The target surface covered by this binder is a short stretch of helix and the loops around it, where exposed phenylalanines and isoleucines mix with histidines and charged side chains. It belongs to the bacterial UPF0310 protein GR217_04295, and the sequence shown may be one domain of it.

Target: MSRNWIAVASANHVRIGREAGFMQVCHGKAAPLRRSAPGDRVIYYSPTETFGGRDRLQAFTAIGMVEETDAYQMEIHPDFRPWRRDVAWWPAMETPIRPLLGRLSFTRGRASWGYQLRFGFFEIDKNDAELIAEAMLSTPEQFELPDRLRSSRKIARAPASASLTRPSSRGSARAIEPNFG

Starting design, a 69-residue minibinder: MITEKEFRELLDEAIKYVKEKGKVSKEEFRKEVQKIFKSKGLKDKRDIDLIEEFFGWFLEYFKDESEDQ

The binder's third helix makes most of the contacts, running past target H13, I16, F51 and F80, while its first helix reaches target H77 and D79. Each round alters the parent sequence, meaning the best design so far, and is compared with it. All structures and shifts in binding come from a computational model that evaluates predicted interfaces, and none is measured.

Round 1 is I2K+D64S. Binder I2, in the opening loop, only grazes target F180 and G181, and D64, in the third helix, lies against target K29. Computed binding stays about level, so the parent sequence is kept. K2 finds no lasting partner, S64 hydrogen-bonds to target K29, and binder E65 and D68 form salt bridges with that lysine. Nearby acids may be covering for the lost aspartate.

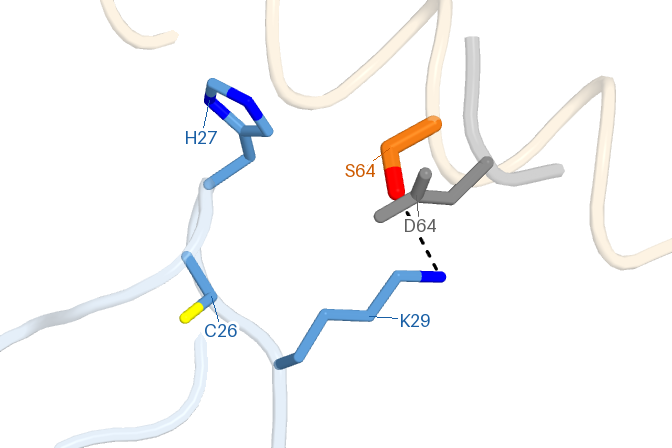
D64S near target C26, H27 and K29, with the old side chain gray, the new one orange and target residues blue. Here and below, any dashes link polar atoms that lie close in one sampled model; only those that persist from model to model count as bonds in the text.

Round 2 makes F54L in the third helix, where the phenylalanine rests against target I16, I76 and L164. The change is computed to be neutral and is not kept. Leucine retains only the contact with target L164, so the other two seem dispensable in this setting.

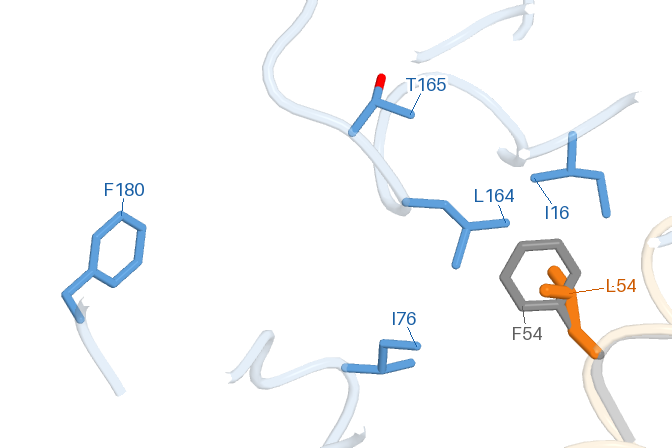
F54L among target I16, I76, L164 and F180.

Round 3 combines E60K+E65D, both in the third helix. Binder E60 lies against target H27 and F51, while E65 has no regular partner. Computed binding goes down sharply, and the pair is dropped. The model cannot place this variant reliably. Reversing a charge near target H27 and K29 is a plausible cause, though this round alone cannot separate the changes.

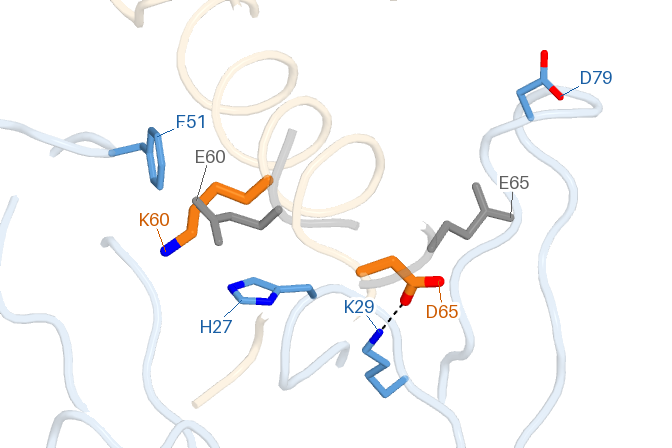
E60K+E65D with target H27, K29, F51 and D79.

In round 4, F58Y+E60Q alters the third-helix ring that touches target F80, along with the glutamate beside target H27 and F51. There is little difference in computed binding, and the parent sequence stays. Both new side chains keep the old partners, while binder E53 trades side-chain packing against target F51 for I16. Position 60 apparently can do without a negative charge.

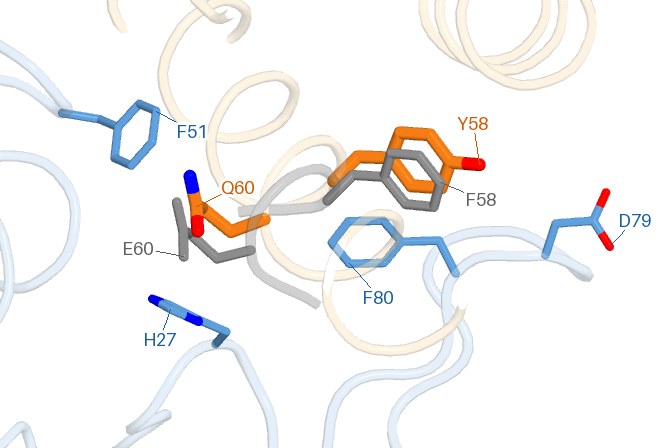
F58Y+E60Q beside target H27, F51 and F80.

Round 5 tries I15E in the first helix, replacing an isoleucine that leans on target H77. This is computed to be strongly unfavorable and is discarded. No dependable binding arrangement emerges. Glutamate probably fails to supply a nonpolar surface for the histidine ring, and it also brings negative charge near target D79.

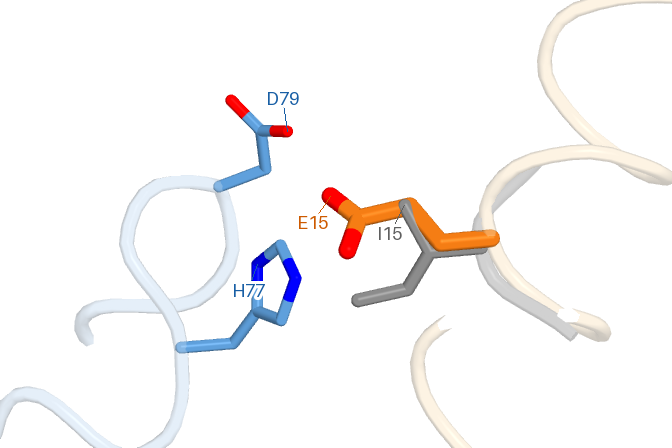
I15E laid onto the parent's pose, near target H77 and D79.

Round 6, R8W+K19D, also concerns the first helix. Binder R8 just brushes target I76 and S163, and K19 forms a salt bridge with target D79. Computed binding goes far down, so neither change survives. The variant's position on the target is uncertain. Aspartate would turn an attraction into a repulsion, but the bulky tryptophan could also be responsible.

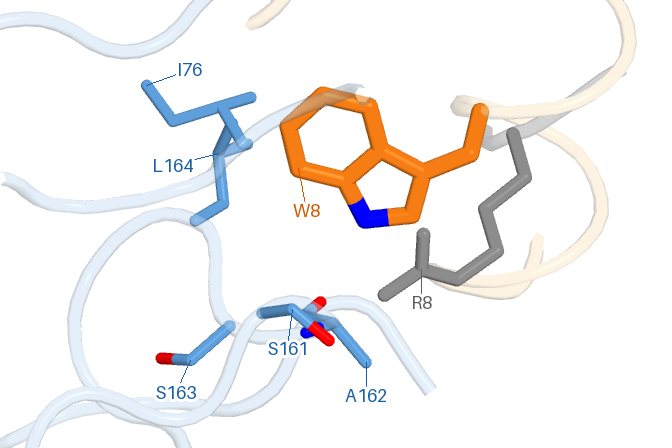
R8W laid onto the parent's pose, near target I76, S163 and L164.

Round 7 pairs E60L+E65D, again replacing the glutamate against target H27 and F51 and the one with no regular partner. Computed binding holds roughly steady, and the parent sequence remains. The binder shifts its pose, but L60 still meets both target rings and D65 stays free. Since this variant differs from round 3 only at position 60, lysine is the likely problem there.

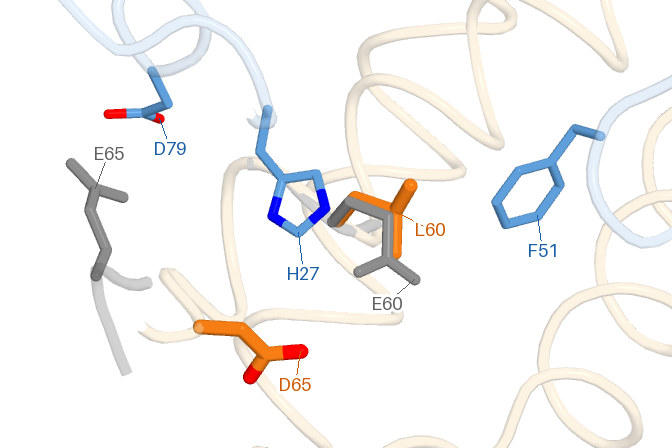
E60L+E65D with target H27, F51 and D79.

Round 8 makes L50T in the third helix, where leucine contacts target I16 and F180. Computed binding goes up, and this variant becomes the parent sequence. T50 hydrogen-bonds to target R15, the backbone of binder D49 bonds to target N12, and binder E53 settles against target I16. A smaller side chain with a hydroxyl seems to suit this partly polar edge, even though binder R46 now sits near the like-charged target R15.

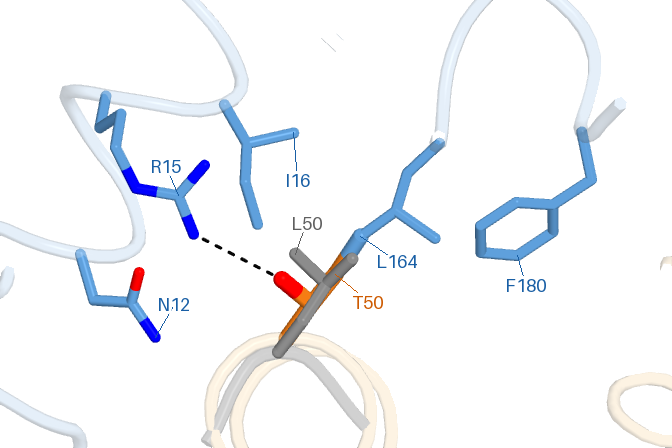
L50T among target N12, R15, I16 and F180.

Round 9 applies D12P+E53Q+E60K. Binder D12, in the first helix, hydrogen-bonds to target H77, and E60 adjoins target H27 and F51. Binder E53, in the third helix, hydrogen-bonds to target S10, N12 and the backbone of F51, and fits against N12, H13, I16 and F51. The set is computed to be very unfavorable and is rejected. No trustworthy complex is predicted. Proline disrupts helices, glutamine removes a well-connected charge, and K60 is already suspect, so the blame cannot be assigned.

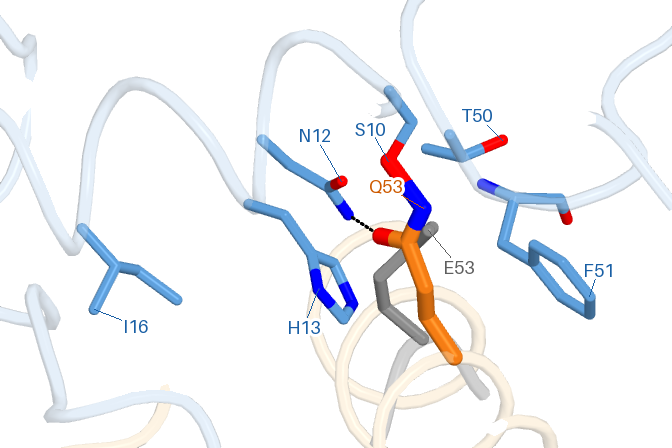
E53Q with target S10, N12, H13, I16 and F51.

Round 10 changes only that well-connected glutamate, as E53S. Computed binding goes down, and the parent sequence keeps E53. Serine still hydrogen-bonds to target N12, and its backbone bonds to H13, but the links to S10, I16 and F51 disappear. Binder W57 gains target F22 and binder R46 leaves target R15, without making up the loss. Serine is probably too short to span the site.

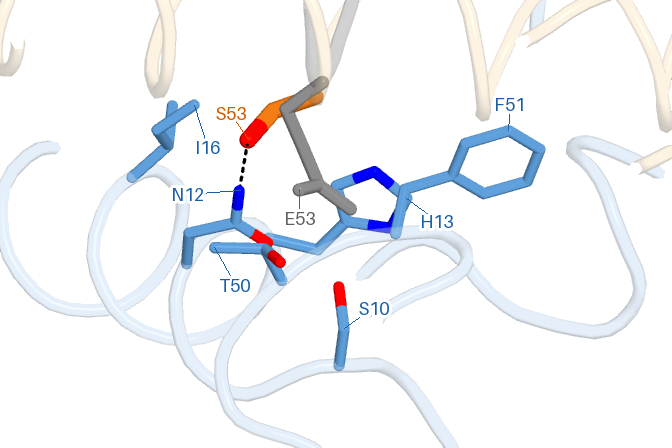
E53S with target S10, N12, H13, I16 and F51.

Round 11 is F54Y+S66Q, both in the third helix. In the current parent sequence, F54 touches target I16 and I76, and S66 makes no persistent contact. The pair is computed to be favorable, and both changes are carried forward. Y54 keeps the two isoleucines and adds target P178, while Q66 remains unengaged. Tyrosine's longer reach is a reasonable explanation, although neither change is tested alone.

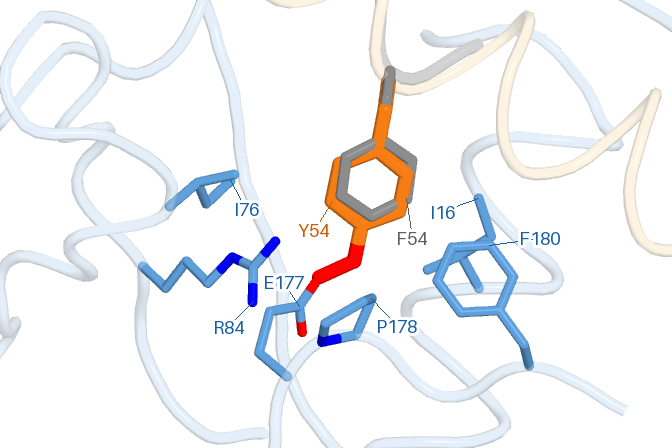
F54Y among target I16, I76, P178 and F180.

Round 12 brings together I2V+F7W+F58Y. Binder I2 now touches target F180, F7 in the first helix lies against target P178 and F180, and F58 meets target F80. Computed binding goes up, and all three enter the parent sequence. Each new residue keeps its predecessor's partners, while binder L11 gains target H77 and binder D47 gains target F180. Tryptophan's broader ring may cover the nonpolar patch better, but the gain belongs to the group.

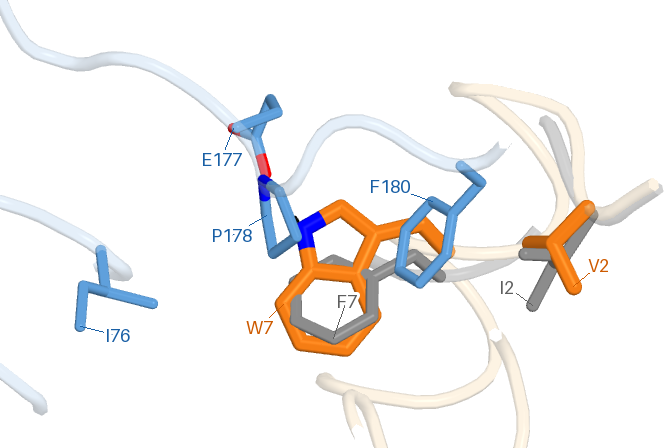
I2V+F7W near target I76, P178 and F180.

Round 13 tests D12N+D47Y+Y61L. Binder D12 hydrogen-bonds to target H77. In the third helix, D47 touches target F180, and Y61 lies along target F80 and R81, hydrogen-bonding to the backbone of R81. Down goes computed binding, by a wide margin, and the set is abandoned. The model finds no convincing placement. Leucine cannot make tyrosine's side-chain hydrogen bond, though the lost charges or the added bulk at position 47 may matter too.

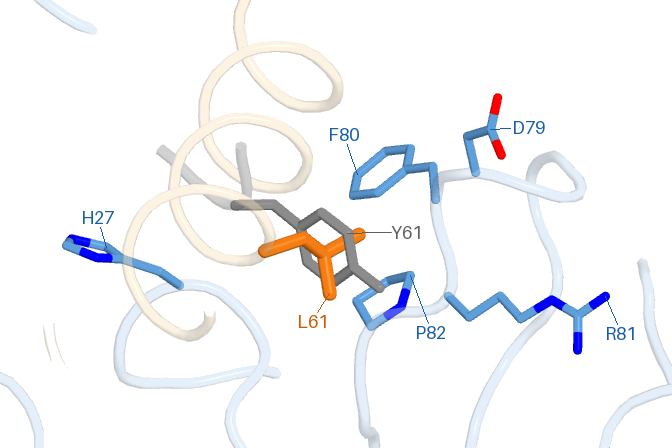
Y61L laid onto the parent's pose, near target F80, R81 and P82.

In round 14, R8K+K26T replaces an arginine that now has no steady partner and a second-helix lysine resting on target F51. Computed binding is essentially unchanged, and neither is adopted. K8 stays free and T26 still touches target F51. That contact seems to need only some nonpolar surface, which both side chains offer.

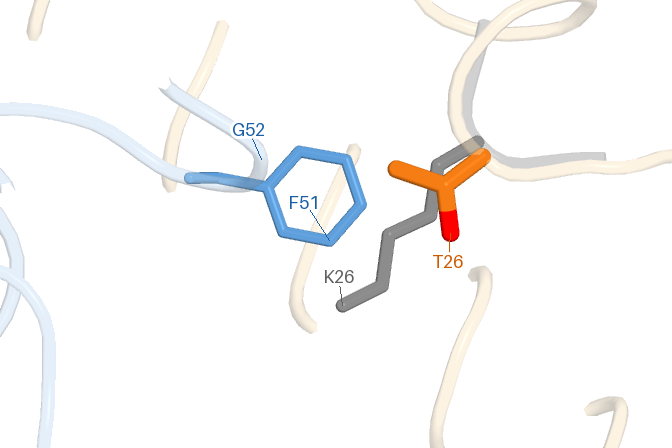
K26T beside target F51 and G52.

Round 15 combines I15E+E27R+E53K. Binder I15 rests on target H77, E27 in the second helix forms a salt bridge with target R54, and E53 holds its network around target S10, N12 and F51. The combination is computed to be highly unfavorable and is set aside. Its pose cannot be trusted. I15E is similarly damaging alone, so the two charge reversals, though chemically unpromising, cannot be judged separately.

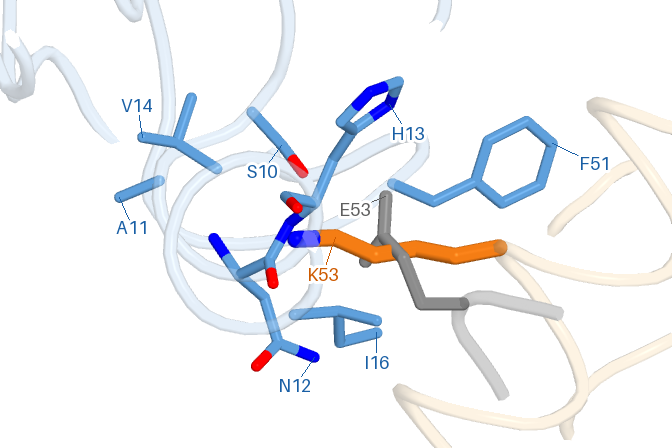
E53K laid onto the parent's pose, near target S10, N12, H13 and F51.

Round 16 makes R8A+K19G+Y58L. Binder R8 is unengaged, K19 lies against target D79 in a salt bridge, and Y58 contacts target F80. Computed binding goes down steeply, leaving the parent sequence in place. No reliable complex results. Glycine removes the salt bridge and tends to loosen helices, while leucine gives up contact between aromatic rings. Either could contribute.

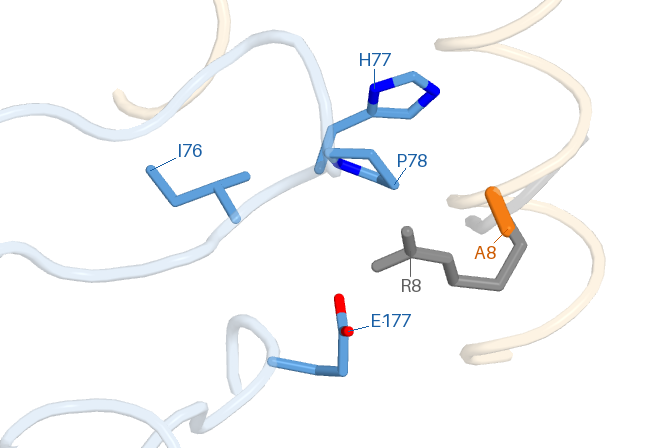
R8A laid onto the parent's pose, near target I76, H77 and P78.

Round 17 tries E53D+Y61F, altering the glutamate bonded to target S10, N12 and F51 and the tyrosine bonded to the backbone of target R81. The pair is computed to be strongly unfavorable and is not kept. The binder's placement becomes uncertain. Aspartate preserves charge but shortens reach, and phenylalanine preserves the ring but lacks the hydroxyl. Even conservative changes may break precisely spaced hydrogen bonds, though their separate effects are unknown.

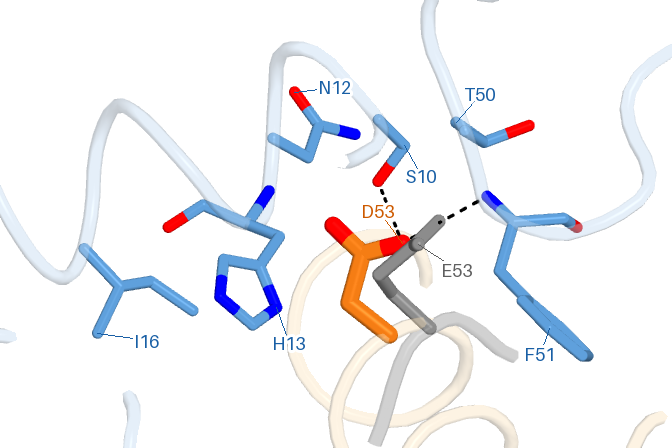
E53D with target S10, N12, H13, I16 and F51.

The best design is the one from round 12, carrying I2V+F7W+L50T+F54Y+F58Y+S66Q. Its predicted interface is confident, and its computed binding is far above that of the start.

Final design: MVTEKEWRELLDEAIKYVKEKGKVSKEEFRKEVQKIFKSKGLKDKRDIDTIEEYFGWYLEYFKDEQEDQ

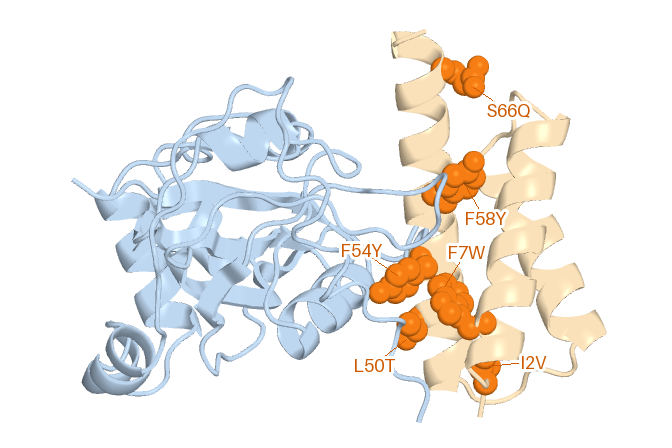
The final complex, with the target pale blue, the binder pale orange and side chains that differ from the start as orange spheres.

For this target, the predictions favor a third helix that combines well-placed polar groups with aromatic rings. Glutamate at binder position 53 reaches target S10, N12 and the F51 backbone, and threonine at 50 bonds to target R15. Binder W57, never varied, contacts target H13, I16, F22, Q24 and F80. The best design also uses Y54 against target I16, I76 and P178, Y58 against F80, and Y61 to bond with the R81 backbone.

On the first helix, the predictions favor nonpolar I15 against target H77. They are also consistent with keeping binder D12 for that histidine, K19 for target D79, and a large ring at position 7 over target P178 and F180, although these are only changed in groups. Binder position 60 tolerates glutamate, glutamine or leucine, and positions 26 and 64 accept small polar residues.

The clearest things to avoid are glutamate at binder position 15, serine at 53 and lysine at 60. Every variant that replaces binder D12, K19 or Y61 is also computed to bind far less well, so those residues are best preserved until single changes show which of them matter.